# Side chains at the interface of a minibinder and a PHD-type protein

The target is a PHD-type domain-containing protein from the zebra mussel, Dreissena polymorpha, possibly a single domain of it. The site combines a long helix with neighboring strands and loops.

Target sequence: MPPKKSNRNNCEDCKKEVGSDDKALVCCVCEKWHHINCQHVPMDDYKFLTKSDDSIQWYCKSCRGASQKLLKMLTLVSKRQDQLEEEVKKYTVD

The starting binder has 66 residues, forming three helices and a short strand: HKSKEEIYNEIRDKKLKELEKTMSEIERRMFLKVKELLKDYEPIEMLKRLIKIFKPIAESGYFIKN

The two are predicted to dock like this:
């Protein structure tokens, strides 16, 4: 559990300090800094994400990968549950 | 006496808890963060909303609030 506001100025990927002139983003899940070069974020995407509008949440590669695995697992649970309910429906009368 | 829907939701909840045990640290952190926002929903609705939230993140790497 990271301390509040301390040690968040280092890039999680390269472990180097994020300087004031560095191009970096904060992942909204892990709350850690990531240099755009470390995350392979194109300059045009960086410019889009750093507009003064707060409405866009960015997710680092690890958290995006985690969400991909979560989506697969949750979708499988949902599909198997739907199949169970449909099978039971064949043997019940409303 | 439990209804069929209550039984199905208990099965959903059990399956979700079993999934938590297989998750990596990052996966669990993301899953529990979103699940807490949905804690007042029954498991059938929670499951639908979890999928809807994780889909754009998985596909694009960002989520637009509003």
């Amino acid at each position: 559990m990271p301390p509040k506001k301390s040690n968040r100025n280092n890039c999680e990927d390269c472990k180097k300090e994020v300087g004031s002139d560095d191009k970096a983003l904060v992942c909204c899940v892990c709350e850690k800094w990531h240099h755009i070069n470390c995350q392979h974020v194109p300059m045009d995407d960086y410019k889009f994400l750093t507009k003064s509008d707060d409405s866009i949440q960015w997710y680092c590669k690890s958290c995006r990968g985690a969400s991909q695995k979560l989506l697969k697992m949750l979708t499988l649970v949902s599909k198997r549950q739907d199949q169970l309910e449909e099978e039971v429906k064949k043997y019940t009368v409303d | 006496h439990k209804s069929k829907e209550e039984i199905y939701n208990e099965i959903r909840d059990k399956k979700l808890k079993e999934l938590e045990k297989t998750m990596s640290e990052i996966e669990r952190r993301m899953f529990l963060k979103v699940k807490e926002l949905l804690k007042d929903y029954e498991p059938i609705e929670m499951l639908k909303r979890l999928i809807k939230i994780f889909k754009p993140i998985a596909e694009s790497g960002y989520f637009i609030k509003n």

All structures and binding effects here are computed, not measured. Each mutant carries substitutions in the binder and is compared with the baseline, the best design so far.

## Arg12 to Ala, Lys15 to Gln, Ser60 to Gly

What do smaller side chains do here? Predicted binding is essentially unchanged. Ala12 loses arginine's salt bridge to target Glu85, while Gln15 adds a hydrogen bond to target Gln81, possibly compensating. Gly60, like serine, only grazes the target.

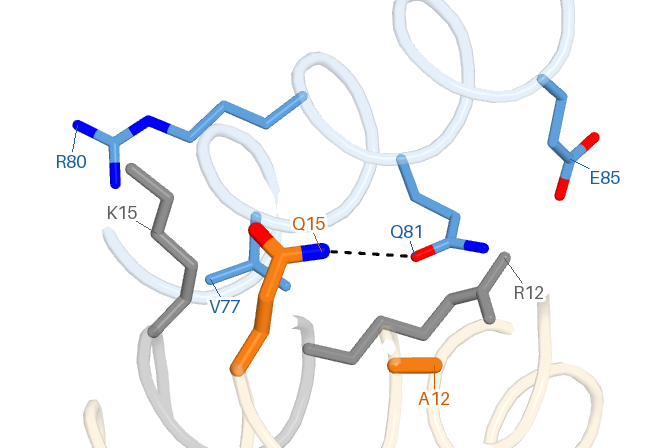
Lys15 to Gln and Arg12 to Ala near target Val77, Gln81 and Glu85, with old side chains gray, new ones orange and target residues blue. Only one of the repeated predictions is pictured each time, with dashes for its possible hydrogen bonds; some don't hold up in repeat predictions, and the text doesn't count them.

## Lys4 to Arg, Leu16 to Ile, Ile57 to His

How does this combination fare? Predicted affinity is far lower, and the complex cannot be modelled reliably. Lys4 and Leu16 change conservatively, so the likelier cause is polar histidine replacing Ile57, which lies against target Tyr59 and Ser67.

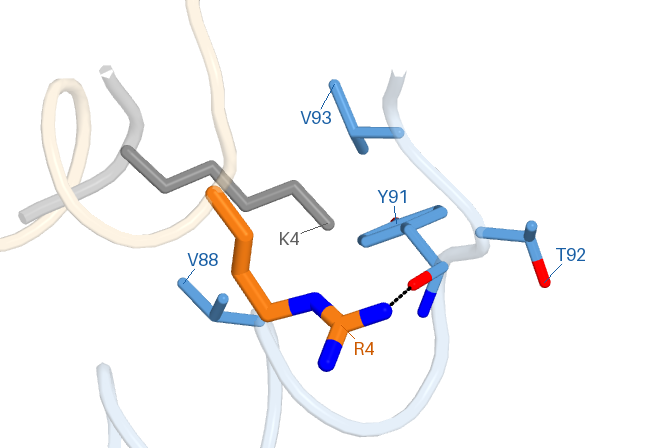
Lys4 to Arg near target Val88, Tyr91 and Thr92.

## Lys4 to Arg, Ile57 to Glu, Asn66 to Gln

What happens with an acid at 57? The mutant scores far below the baseline, with no dependable placement. Charge may suit the surface at target Tyr59 poorly, although Arg4, shared with the previous mutant, is also a suspect. Asn66 had only marginal contact.

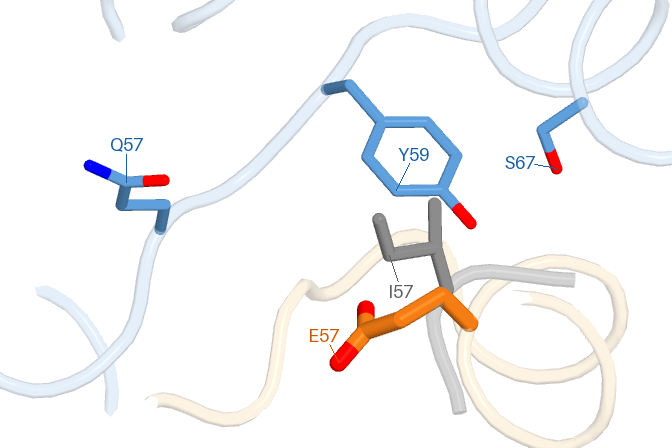
Ile57 to Glu near target Gln57, Tyr59 and Ser67.

## Ile26 to Met, Ala58 to Tyr, Gly61 to Trp

What follows from adding two aromatic rings? The set is predicted to impair binding severely, leaving the geometry uncertain. Baseline Ala58 and Gly61 sit close enough for backbone hydrogen bonds, to target Ser67/Gln68 and Tyr59 respectively, so rings may not fit. Met26's share is unknown.

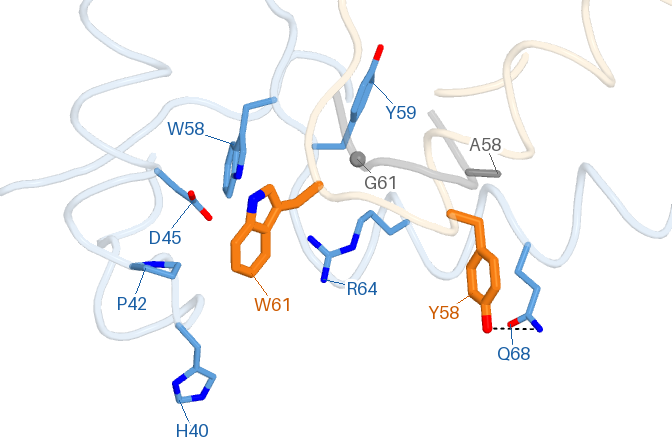
Gly61 to Trp and Ala58 to Tyr near target Trp58, Tyr59, Arg64 and Gln68.

## Lys4 to Thr, Arg29 to Met, Ser60 to Trp

What does one substitution in each helix do? Predicted affinity stays about level. Thr4 lets go of target Thr92, and Met29 still touches target Val29 without arginine's hydrogen bond to its backbone. Neither lost interaction seems essential. Even bulky Trp60 stays peripheral.

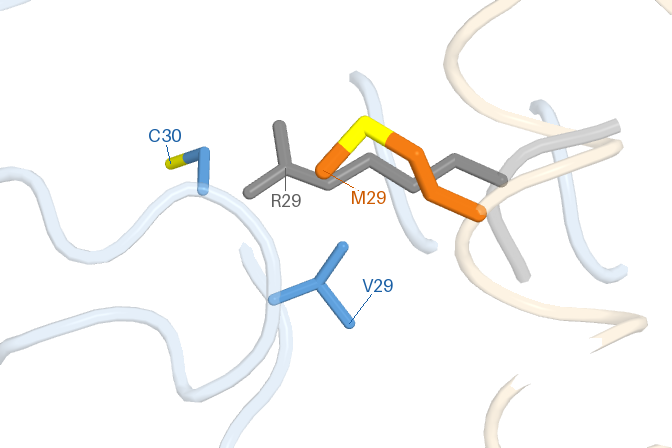
Arg29 to Met beside target Val29 and Cys30.

## Lys55 to Val, Ala58 to Ile

How do branched side chains suit helix 3? They are computed to be unfavorable. Val55 largely withdraws from target Leu71. Ile58 reaches that leucine but loses alanine's backbone hydrogen bonds to target Ser67 and Gln68, again suggesting limited room.

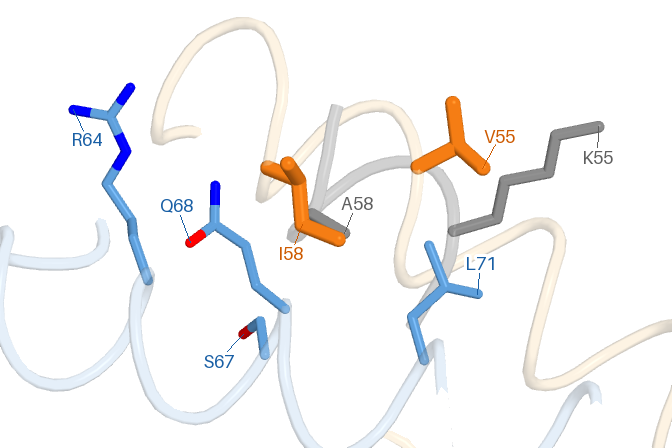
Ala58 to Ile and Lys55 to Val near target Ser67, Gln68 and Leu71.

## Met23 to Tyr, Leu47 to Gln, Ile57 to Leu

What is the effect of this trio? Predicted binding is sharply reduced, and no trustworthy arrangement emerges. All three original residues are hydrophobic contacts: Met23 with target Leu70, Leu47 with Leu74, and Ile57 with Tyr59. Altered shape or polarity at any could be responsible.

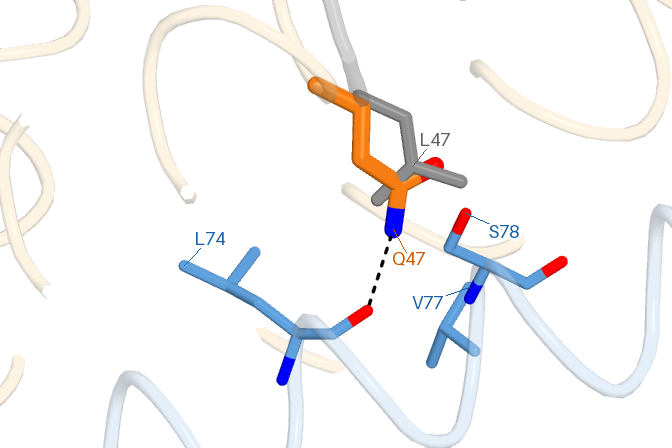
Leu47 to Gln near target Leu74, Val77 and Ser78.

## Leu19 to Phe, Leu47 to Gln, Ile64 to Phe

How does Gln47 fare in different company? This mutant scores below the baseline. Phe19 adds contact with target Leu70, and Phe64 meets target Phe48 and Ile56. Polar Gln47, however, loses target Leu74, which may outweigh those gains.

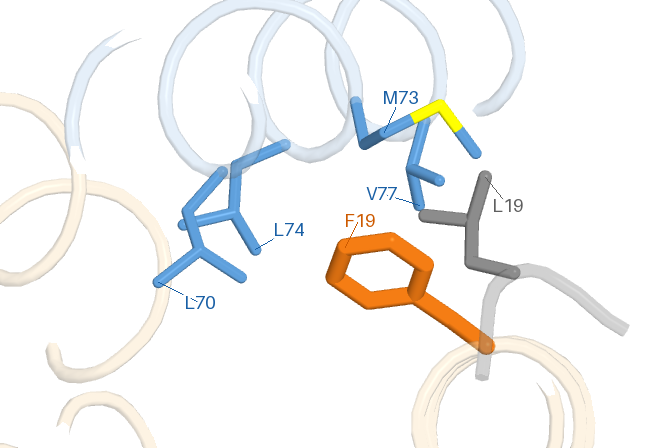
Leu19 to Phe near target Leu70, Met73 and Leu74.

## Arg12 to Val, Ile26 to Leu

What do these aliphatic replacements do? They are predicted to improve binding, and the mutant becomes the baseline. Val12 keeps contact with target Gln81 but gives up the Glu85 salt bridge. Leu26 retains target Cys63 and Ala66 and adds Ser62. Closer packing may explain the gain, though neither substitution is tested alone.

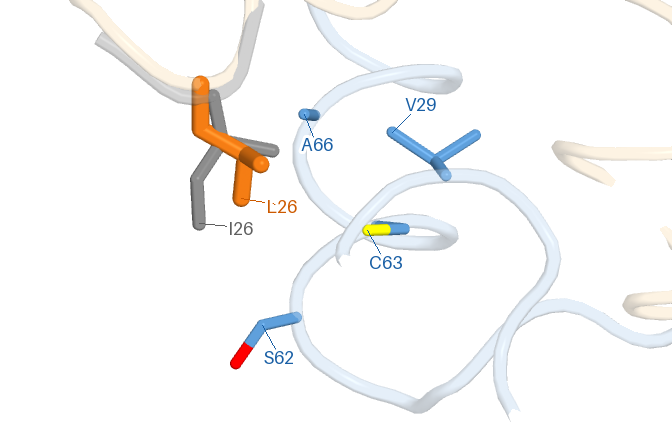
Ile26 to Leu near target Ser62, Cys63 and Ala66.

## Val12 to Ala, Lys15 to Gln

How does the new baseline respond to these helix 1 substitutions? Predicted binding hardly moves. Ala12 retreats from target Gln81, while Gln15 hydrogen-bonds to it and still touches target Val77. This patch appears to accept either kind of contact.

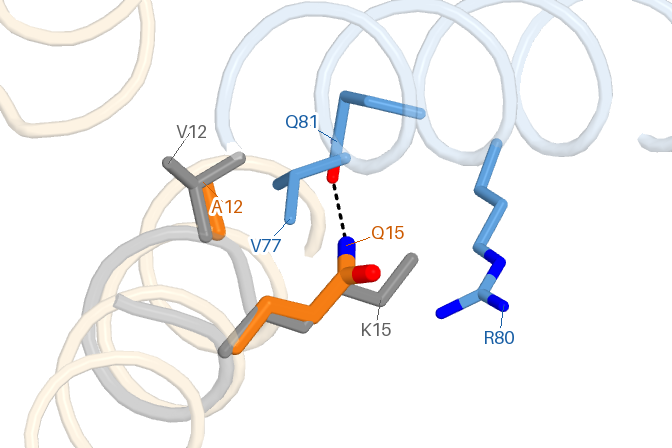
Lys15 to Gln and Val12 to Ala near target Val77, Arg80 and Gln81.

## Ile11 to Val, Ile51 to Leu, Phe54 to Gly

What comes of reshaping three hydrophobic residues? Predicted affinity is lower. Val11 and Leu51 keep their target partners, Leu84 and Leu74. Gly54 abandons the ring's contacts with target Ser67, Leu70 and Leu74, probably leaving a cavity, and glycine also tends to destabilize helices.

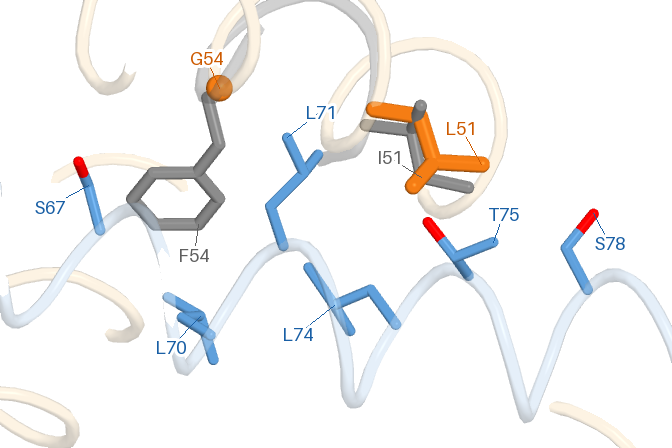
Ile51 to Leu and Phe54 to Gly near target Ser67, Leu70, Leu71 and Leu74.

## Lys14 to Ile, Ser60 to Asn, Phe63 to Tyr

What do these three contribute? Predicted binding is improved, and all are carried forward. The contacts do not explain why: position 14 stays off the interface, Asn60 only brushes target Arg64, and Tyr63 keeps phenylalanine's backbone pairing with target Gln57.

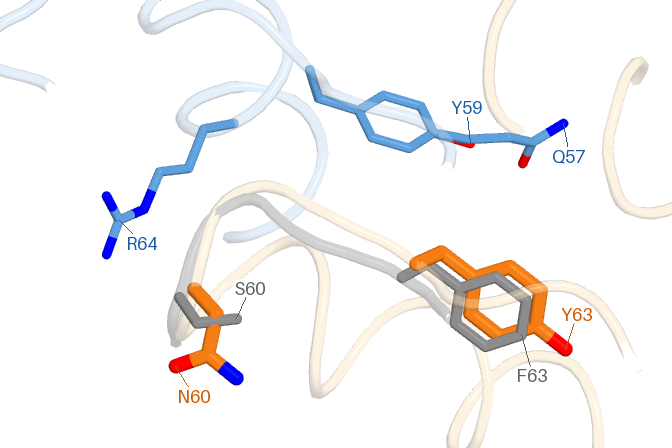
Phe63 to Tyr and Ser60 to Asn near target Gln57, Tyr59 and Arg64.

## Ile11 to Phe, Glu27 to Ile, Ile57 to Leu

How does a more hydrophobic binder fare? It scores far below the baseline. Ile27 and Leu57 keep their predecessors' partners, and Phe11 adds target Arg80 and Gln81. Yet binder Leu19 and Phe54 both lose target Leu74, suggesting a shifted fit across the helix.

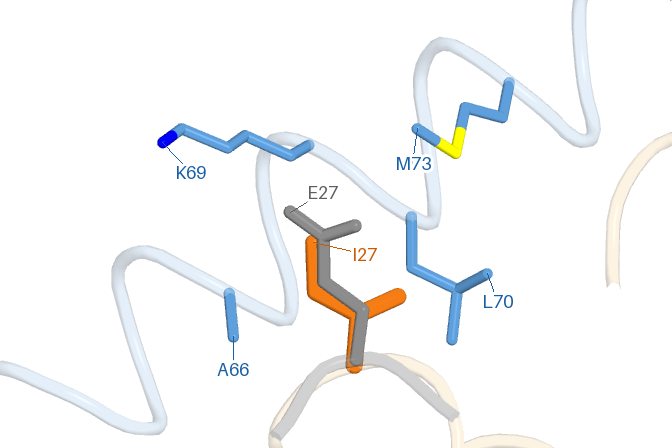
Glu27 to Ile near target Ala66, Lys69 and Leu70.

## Ile11 to Leu, Ile57 to Phe, Glu59 to Asp

What happens when shapes change but chemistry stays similar? The result is computed to be strongly unfavorable. Leu11 loosens from target Leu84, Phe57 keeps target Tyr59 but loses Ser67, and Asp59 lacks glutamate's backbone hydrogen bond to target Arg64. Hydrophobicity alone may be insufficient at 57.

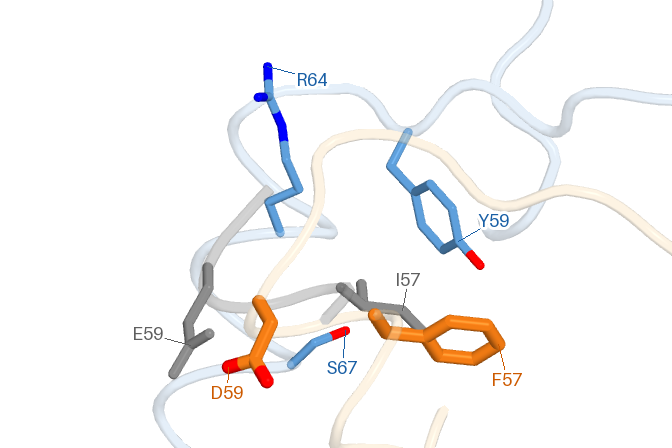
Ile57 to Phe and Glu59 to Asp near target Tyr59, Arg64 and Ser67.

## Phe54 to Arg, Glu59 to Val, Tyr62 to His

How do these substitutions in helix 3 and the strand perform? Predicted affinity is much lower, with no credible binding mode. Arg54 would bring charge to target Leu70 and Leu74, while smaller, polar His62 replaces a ring resting against target Phe48, Leu49 and Ile56. Either, or Val59, could be the cause.

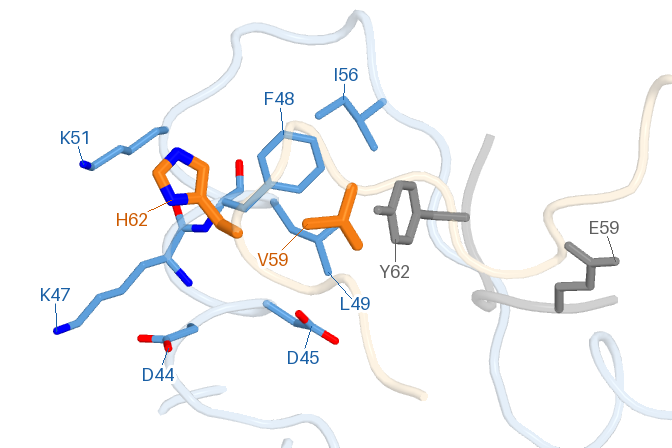
Tyr62 to His and Glu59 to Val, laid onto the earlier design's pose, near target Phe48, Leu49 and Ile56.

## Arg29 to Lys, Met30 to Val, Leu37 to Gln

What does remodelling helix 2 do? The mutant scores above the baseline and replaces it. Lys29 still touches target Val29, and Gln37 skims target Gln57. Compact Val30 keeps target Val29 and Cys63, trading Tyr59, Ala66 and Ser67 for Leu70. Binder Lys33 gains a salt bridge to target Glu31, and Phe54 reaches target Leu71, so the helices may settle more snugly.

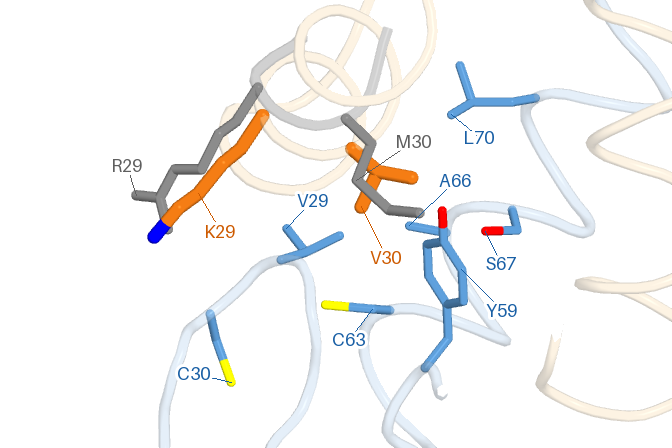
Met30 to Val and Arg29 to Lys near target Val29, Cys63 and Leu70.

## The resulting design

This last mutant is the best overall, with a confidently modelled interface and predicted binding far above the start. It carries Val12, Ile14, Leu26, Lys29, Val30, Gln37, Asn60 and Tyr63.

Final sequence: HKSKEEIYNEIVDIKLKELEKTMSELERKVFLKVKEQLKDYEPIEMLKRLIKIFKPIAENGYYIKN

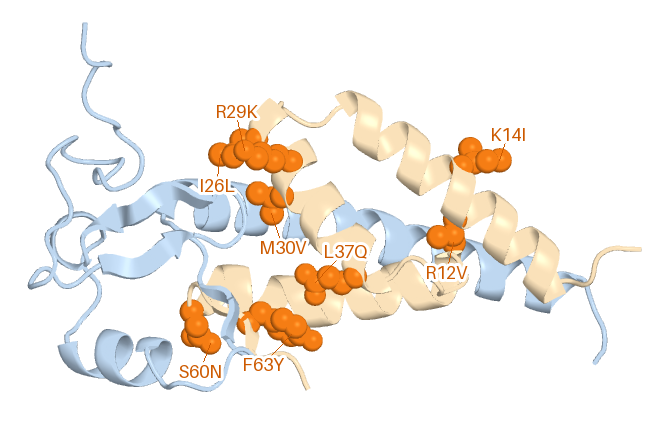
The final complex, target pale blue and binder pale orange, with side chains differing from the start as orange spheres.

## What this target wants from a binder

The predictions favor hydrophobic coverage of target Leu70, Leu71 and Leu74, supplied by binder Leu19, Met23, Val30, Phe31, Leu47, Leu50, Ile51 and Phe54. Binder Ile11 covers target Leu84, and Leu26 lies against target Ser62 and Ala66.

They also favor Ile57 against target Tyr59, small residues at binder 58 and 61, and aromatic Tyr62 against target Phe48, Leu49 and Ile56. Binder 61, 63 and 65 pair through the backbone with target Tyr59, Gln57 and Ser55. Binder positions 12, 15, 29 and 60 appear tolerant.

The modelled results argue against replacing binder Ile57, even with leucine, and against bulk at 58, glutamine at 47, or losing the ring at 54. Because substitutions always come in groups, these preferences remain inferences.